Target, a PilZ domain-containing protein from Hydrogenovibrio: MLFNNPSVHTERAARVRGQTVTVDAVLTEISISGVVVISPKRASIGTRVEVFFEIPAKGYFRELSTTGFVEHFHSADNGFLLGIRFEDVPDEIKDYIQDFIDYKERLHQLGKKTHHKPDNS

Starting nanobody, numbered sequentially along the chain: DVQLVESGGGLVQPGGSLRLSCAASESSASGYSRAWYRQGPGEQRELVAVILVGGLTAYADSVKGRFTISRDNAKNMVYLLMSNLRPEDTAVYYCNRLFRGPWGQGTQVTVSS

Predicted complex (target, then binder):
Amino acid sequence: MLFNNPSVHTERAARVRGQTVTVDAVLTEISISGVVVISPKRASIGTRVEVFFEIPAKGYFRELSTTGFVEHFHSADNGFLLGIRFEDVPDEIKDYIQDFIDYKERLHQLGKKTHHKPDNS
Amino acid sequence: DVQLVESGGGLVQPGGSLRLSCAASESSASGYSRAWYRQGPGEQRELVAVILVGGLTAYADSVKGRFTISRDNAKNMVYLLMSNLRPEDTAVYYCNRLFRGPWGQGTQVTVSS
């Protein structure tokens, strides 16, 4: 299951490196177990990729990378939605992702209780 | 603590149309990407349509061009308009957040002549 853990929406630059090509993509969902990106190129289910992205976590912007497998593929108007399951994430990277998720969830809950818009970045 | 109620399923002939609806509790705010899934007899649950927070939609190849996902954030509703239905579209349809459980009861769609 791609998101057996909590996930949050975001909109951040990412890069996805496959066997022959690296593409610029948009990171749209993130959890400690995987990510969703919008890619300009399709990828077959089962393809092993490396995903590069940056998130604010624990006081700093963290440039992170991890490997995973394409588990889901869906067609969009101007690209492809790829669900990527991480294969083996070091605990430090999990901690950074969890911190980012906790922050985004706090902002989401605050937005529900007030009338100003949540921060989605 | 989100309760999801799928509705709008039924028996329809091939080539027909149905609109499925997904009502969610108020705790299910518009800050989440939403999706429709289906599970046919003896099959694994399949993600068929996605609508992201920003409004981007994506579809499984098997339904692209025939199904349309949409949402009404003010009513906290998500819809799936299904057109040109085929017997292989027969399944229980579920809505949820993208790639998340738990699952509701779903709504049965049966396409049969």

Nothing here was measured, and every structure and outcome is a computed prediction.

## Candidate 1: position 31

The swap of glycine 31 to arginine in CDR1 was annotated as affinity-neutral in the prediction. Glycine had only grazed the target's His108, whereas arginine lay against it, hydrogen-bonded to it and formed a salt bridge with Glu105 on the same helix. The binder's Tyr32 lost its packing against His108, perhaps offsetting the gain. The starting design remained the template.

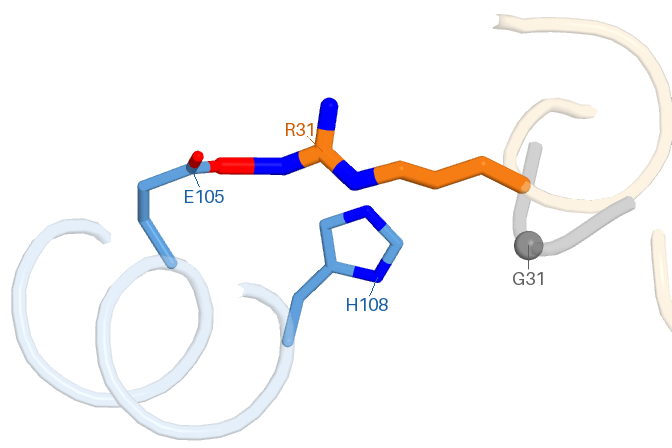
Glycine 31 to arginine beside Glu105 and His108, with the old side chain gray, the new one orange and target residues blue. Here and below, any dashes link polar atoms that lie close in one sampled model; only those that persist from model to model count as bonds in the text.

## Candidate 2: position 56

The leucine 56 to isoleucine variant showed reduced predicted binding. In CDR2, leucine had rested against the target's Ile38 and Ala76. Isoleucine, which branches closer to the backbone, reached only Ile38, a plausible reason to fall behind. The template stayed.

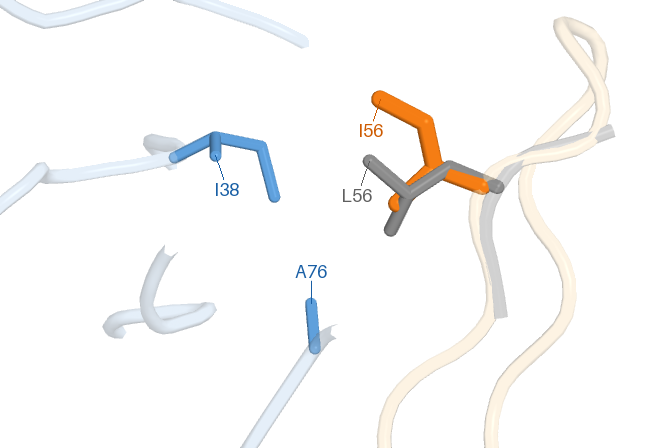
Leucine 56 to isoleucine, with the target's Ile38 and Ala76.

## Candidate 3: positions 32 and 100

The variant combining tyrosine 32 to asparagine and arginine 100 to glycine was annotated as strongly affinity-lowering, with no reliable complex predicted. Tyr32 had offered the target's His108 both ring packing and a hydrogen bond, while Arg100 in CDR3 had skimmed the target's N-terminal loop. Either loss could have been responsible, and neither swap was kept.

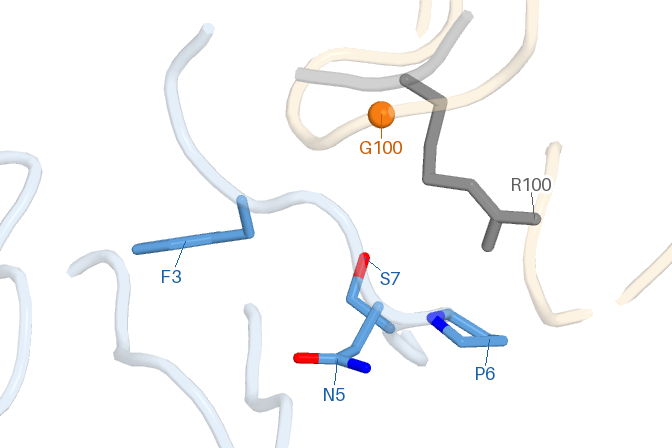
Arginine 100 to glycine, with the target's Phe3, Asn5, Pro6 and Ser7.

## Candidate 4: positions 31, 56 and 59

Together, glycine 31 to arginine, leucine 56 to isoleucine and tyrosine 59 to glycine produced tighter predicted binding. Arg31 paired with the target's Glu105, Ile56 met its Ile38, and Gly59 preserved the backbone hydrogen bond to its Ser75. The binder's Thr57 gained backbone and side-chain hydrogen bonds with the target's Asp77, although the binder's Tyr32, Leu47 and Val50 each gave up contact.

Neither of the first two swaps had helped alone, which suggested that Gly59, or the combination, let CDR2 settle differently. This candidate became the template.

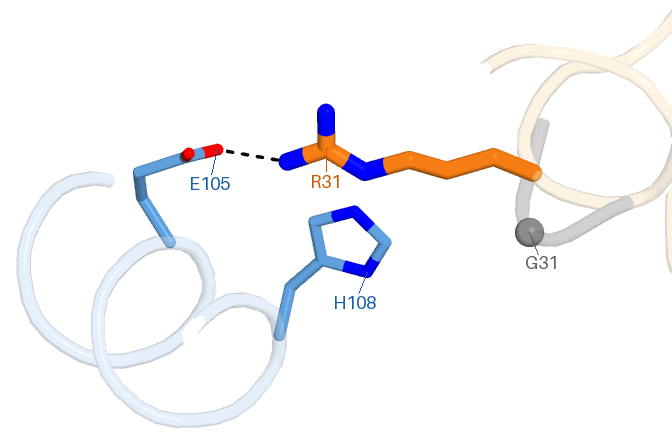
Glycine 31 to arginine, with the target's Glu105 and His108.

## Candidate 5: positions 33, 59 and 98

Relative to the template, serine 33 to leucine, glycine 59 to leucine and leucine 98 to valine made a far poorer predicted binder, with no trustworthy placement. Ser33 had hydrogen-bonded to the target's Glu29, which a leucine side chain cannot do. Gly59 had bonded to the target's Ser75, and Leu98 had brushed its Phe3 and Val36. The effects could not be separated, and all were discarded.

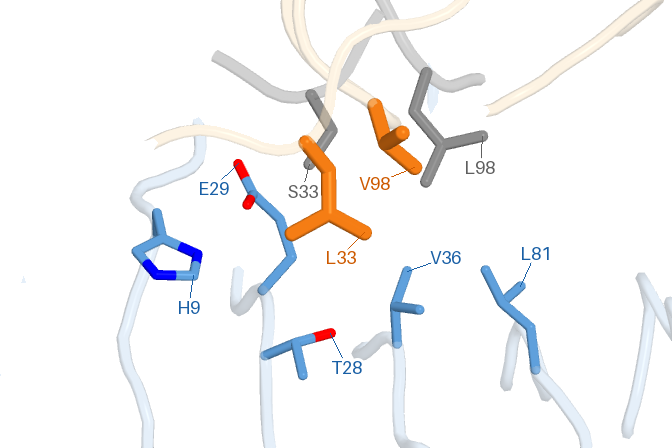
Serine 33 to leucine and leucine 98 to valine, with the target's His9, Thr28, Glu29, Val36 and Leu81.

## Candidate 6: positions 53, 56 and 97

The predicted annotation for valine 53 to leucine, isoleucine 56 to leucine and arginine 97 to lysine was affinity-reducing. Positions 53 and 56 kept their respective target partners, His9 and Ile38, but lysine lost arginine's faint contact with the target's Ser7. The binder's Leu52 drew away from Ile38, and its Arg100 traded a hydrogen bond to the target's Phe3 backbone for packing. No single cause stood out, and the template held.

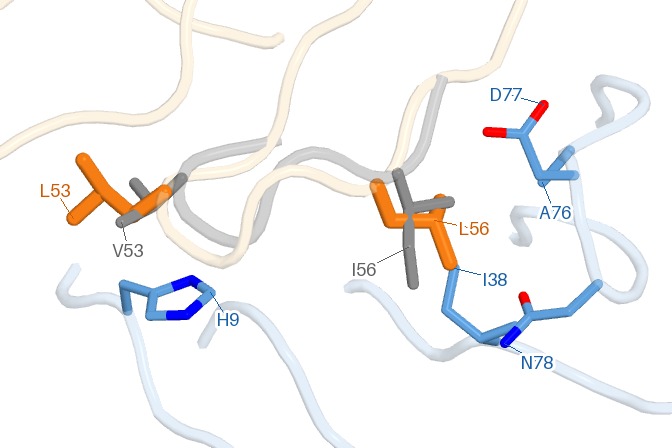
Isoleucine 56 to leucine and valine 53 to leucine, with the target's His9, Ile38 and Ala76.

## Candidate 7: position 59

The glycine 59 to serine variant showed greatly reduced predicted binding. The backbone bond to the target's Ser75 survived. Elsewhere, the binder's Arg31 gained a hydrogen bond to the target's His108, and its Arg100 lost one to Phe3. These shifts hardly explained so large a drop; glycine's backbone freedom may have mattered. The template retained Gly59.

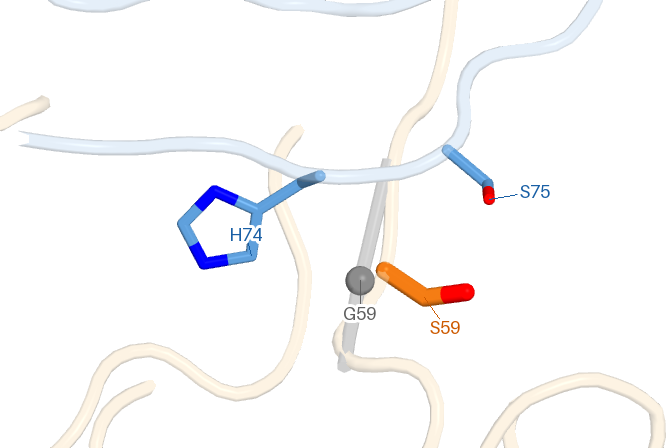
Glycine 59 to serine, with the target's His74 and Ser75.

## Candidate 8: positions 31 and 59

The variant with arginine 31 to serine and glycine 59 to tyrosine was annotated as sharply lowering predicted affinity. Serine, short and uncharged, lost the salt bridge to the target's Glu105 and scarcely reached His108. The binder's Tyr32 and Leu47 recovered earlier contacts, but its Thr57 let go of the target's Asp77. This fitted the idea that Tyr59 disfavored that pairing, without isolating it. Both swaps were dropped.

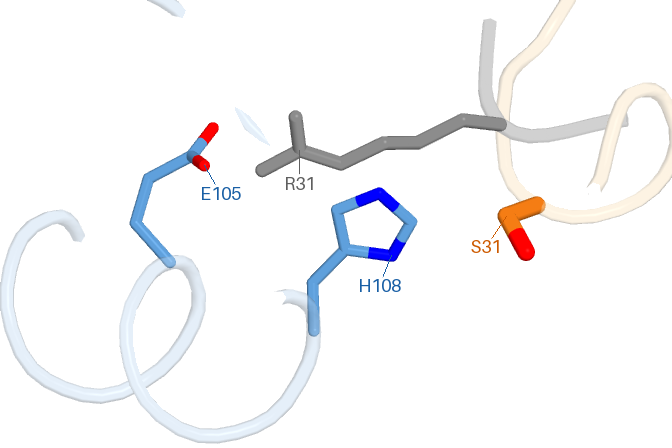
Arginine 31 to serine, with the target's Glu105 and His108.

## Candidate 9: position 101

What glycine 101 to glutamate produced was tighter predicted binding. Glycine in CDR3 had hardly met the target's Met1. Glutamate lay against it and made a backbone hydrogen bond to the target's Asn4, while the binder's Phe99 also reached Met1. With no new salt bridge, the benefit probably came from a closer grip on the N-terminus. Glu101 entered the template.

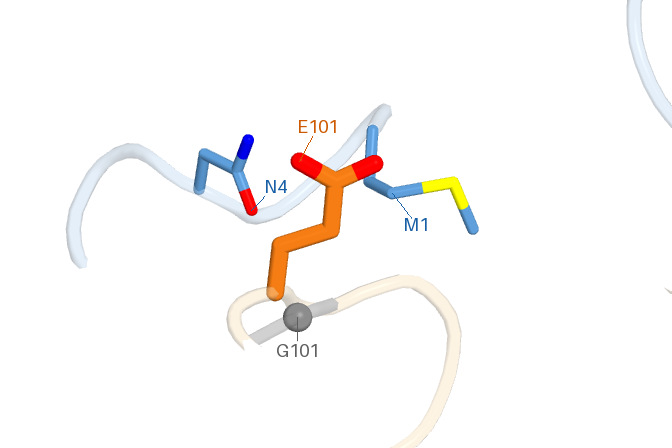
Glycine 101 to glutamate, with the target's Met1 and Asn4.

## Candidate 10: position 52

Relative to the template, leucine 52 to arginine made a much poorer predicted binder, whose position on the target was uncertain. Leucine in CDR2 had nestled against the target's Thr28 and Ile38. A long, charged side chain presumably suited this largely nonpolar strand surface badly. Leu52 stayed.

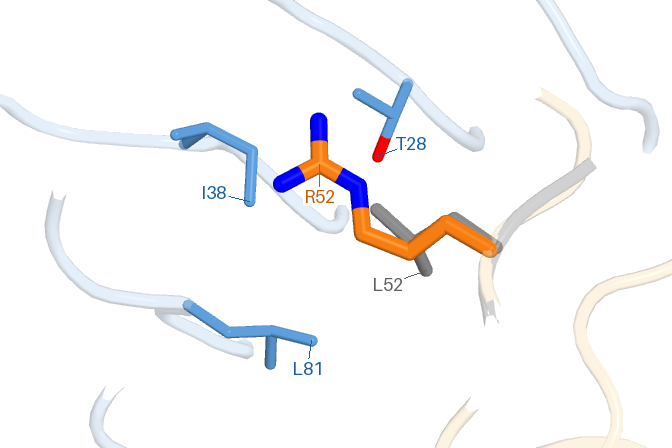
Leucine 52 to arginine, laid onto the earlier template's pose, with the target's Thr28, Ile38 and Leu81.

## Candidate 11: positions 52, 56 and 59

For leucine 52 to alanine, isoleucine 56 to serine and glycine 59 to aspartate, the predicted annotation was strongly affinity-reducing. No dependable complex emerged. Leu52 and Ile56 had both covered the target's Ile38, so shrinking them probably stripped away hydrophobic contact. However, replacing Gly59 had already proved costly with serine, and blame could not be assigned. The template was unchanged.

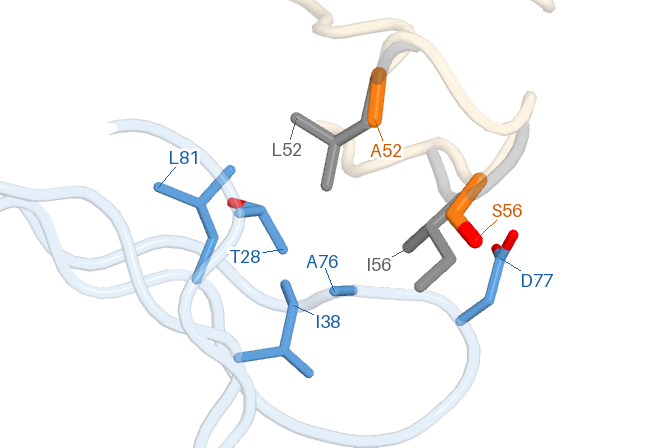
Isoleucine 56 to serine and leucine 52 to alanine, laid onto the earlier template's pose, with the target's Thr28, Ile38 and Ala76.

## Candidate 12: positions 59, 99 and 100

The variant carrying glycine 59 to isoleucine, phenylalanine 99 to glutamate and arginine 100 to glycine showed much weaker predicted binding and could not be docked convincingly. Phe99 had sat among the target's Met1, Leu2, Phe3, Val36, His72 and Leu81, a mostly hydrophobic setting ill suited to a carboxylate. Arg100's bond to the target's Phe3 backbone and Gly59's to Ser75 were also at stake, leaving the cause unresolved. Nothing was carried forward.

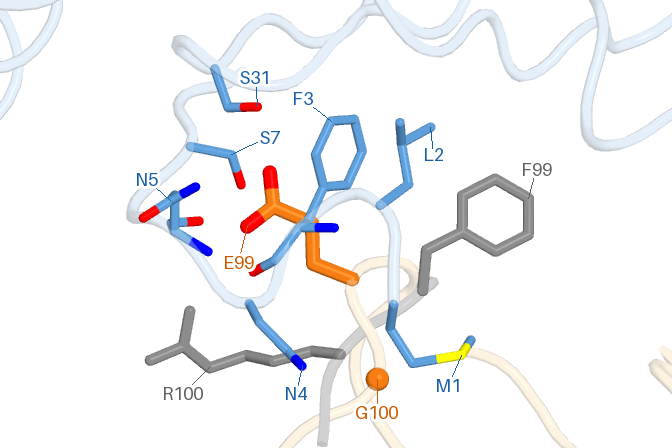
Phenylalanine 99 to glutamate and arginine 100 to glycine, laid onto the earlier template's pose, with the target's Met1, Leu2, Phe3 and Ser7.

## Candidate 13: position 33

The serine 33 to lysine variant was annotated as severely affinity-lowering, with no credible binding mode predicted. In this template, serine had only lightly touched the target's Glu29. Lysine might have complemented that charge, but was perhaps too long for the space. The swap was rejected.

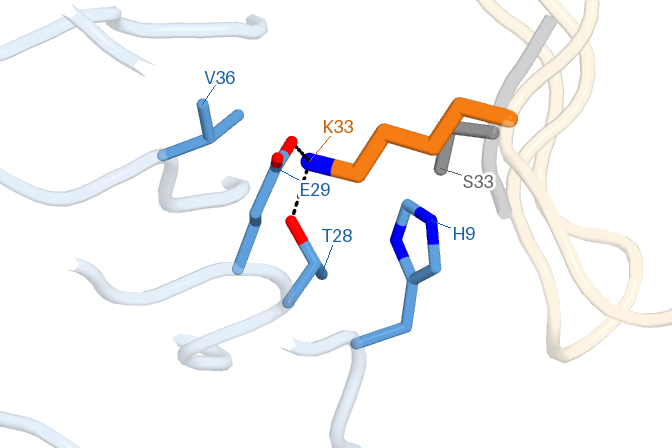
Serine 33 to lysine, with the target's His9, Thr28, Glu29 and Val36.

## Candidate 14: positions 54 and 99

Glycine 54 to glutamine with phenylalanine 99 to valine produced far weaker predicted binding, and the complex was unresolved. Gly54 in CDR2 had just skirted the target's His9 and Glu11. Valine, though hydrophobic, probably could not fill the space of the Phe99 ring, but glutamine may also have contributed. The template stood.

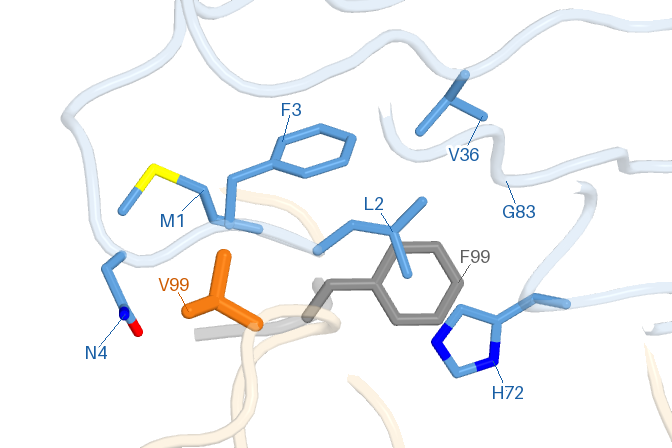
Phenylalanine 99 to valine, with the target's Leu2, Phe3, Val36 and His72.

## Candidate 15: positions 33 and 54

Relative to the template, serine 33 to asparagine and glycine 54 to asparagine made a better predicted binder. Where contact had been marginal, Asn33 hydrogen-bonded to the target's Thr28 and Glu29, and Asn54 lay against its Glu11 and bonded to it. Short amides seemed well matched to these polar partners, though neither swap was tested alone.

The binder's Arg97 also gained a salt bridge to Glu29 and a bond to the target's Ser7 backbone, and its Val50 regained the target's Leu81. Some contacts from the binder's Asp61, Phe99 and Arg100 lapsed. Both asparagines joined the template.

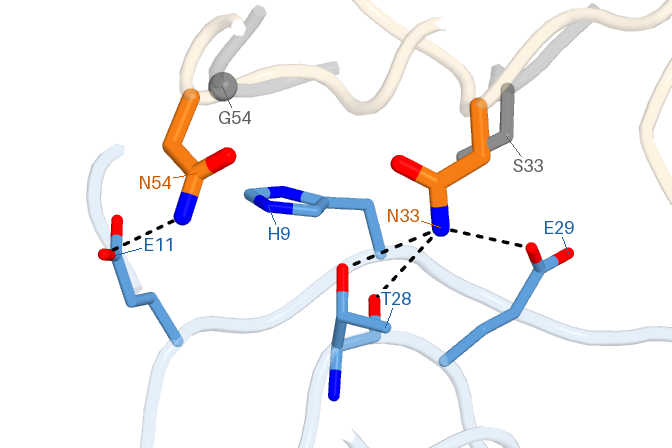
Serine 33 to asparagine and glycine 54 to asparagine, with the target's His9, Glu11, Thr28 and Glu29.

## Candidate 16: positions 58 and 100

The predicted annotation for alanine 58 to threonine with arginine 100 to asparagine was strongly affinity-reducing. Threonine kept the target's Leu81 and gained a hydrogen bond to His74, but left Ala76. Asparagine kept arginine's bond to the target's Ser7 but lost Phe3 and Asn5, perhaps for lack of reach. The binder's Arg31 salt bridge and Thr57 backbone pairing also disappeared. Neither swap could be singled out, and neither was adopted.

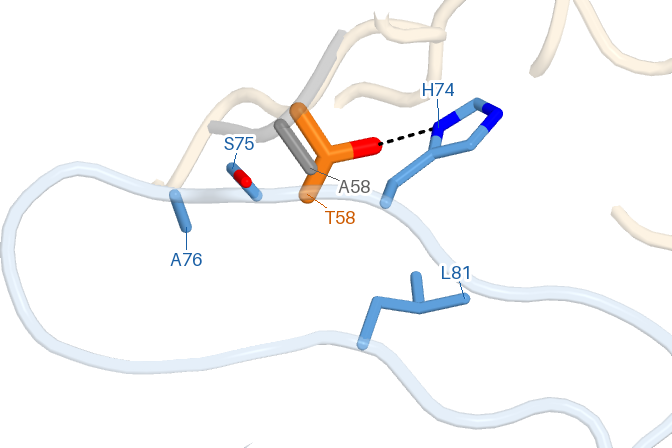
Alanine 58 to threonine, with the target's His74, Ser75, Ala76 and Leu81.

## The resulting design

Candidate 15 was best overall, with a confidently modelled interface and far better predicted binding than the start. It carried the new residues Arg31, Asn33, Asn54, Ile56, Gly59 and Glu101.

Final sequence: DVQLVESGGGLVQPGGSLRLSCAASESSASRYNRAWYRQGPGEQRELVAVILVNGITAGADSVKGRFTISRDNAKNMVYLLMSNLRPEDTAVYYCNRLFREPWGQGTQVTVSS

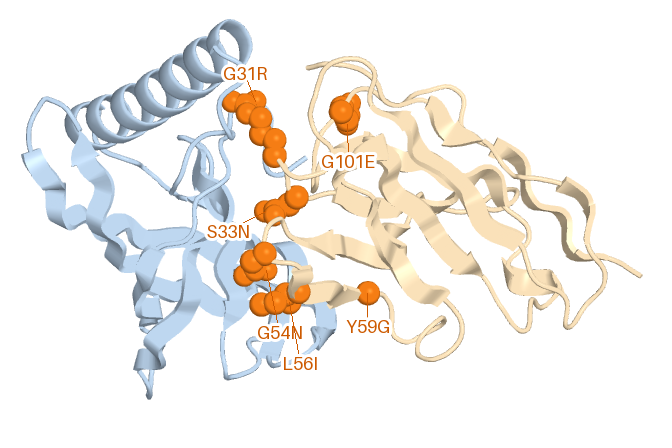
The final complex, with the target pale blue, the binder pale orange and side chains that differ from the start as orange spheres.

The predictions favored hydrophobic binder side chains on the target's strands: Leu52 against Thr28 and Ile38, and the aromatic Phe99 among Val36, His72, Leu81 and the N-terminal Leu2 and Phe3. In CDR3 they also favored the long Arg100 along the target's N-terminal loop and Glu101 against its Met1. In CDR2 they favored small residues at 58 and 59, especially Gly59, with the binder's Gly59 and Thr57 bonding to the target's Ser75 and Asp77.

The target's glutamates were met by polar binder residues: Arg31 at Glu105, Asn33 and Arg97 at Glu29, and Asn54 at Glu11. The clearest swaps to avoid, each predicted to be very costly alone, were arginine at 52, lysine at 33 and serine at 59. Replacing Phe99, Arg100 or Tyr32 also looked risky, although that evidence came only from combined swaps.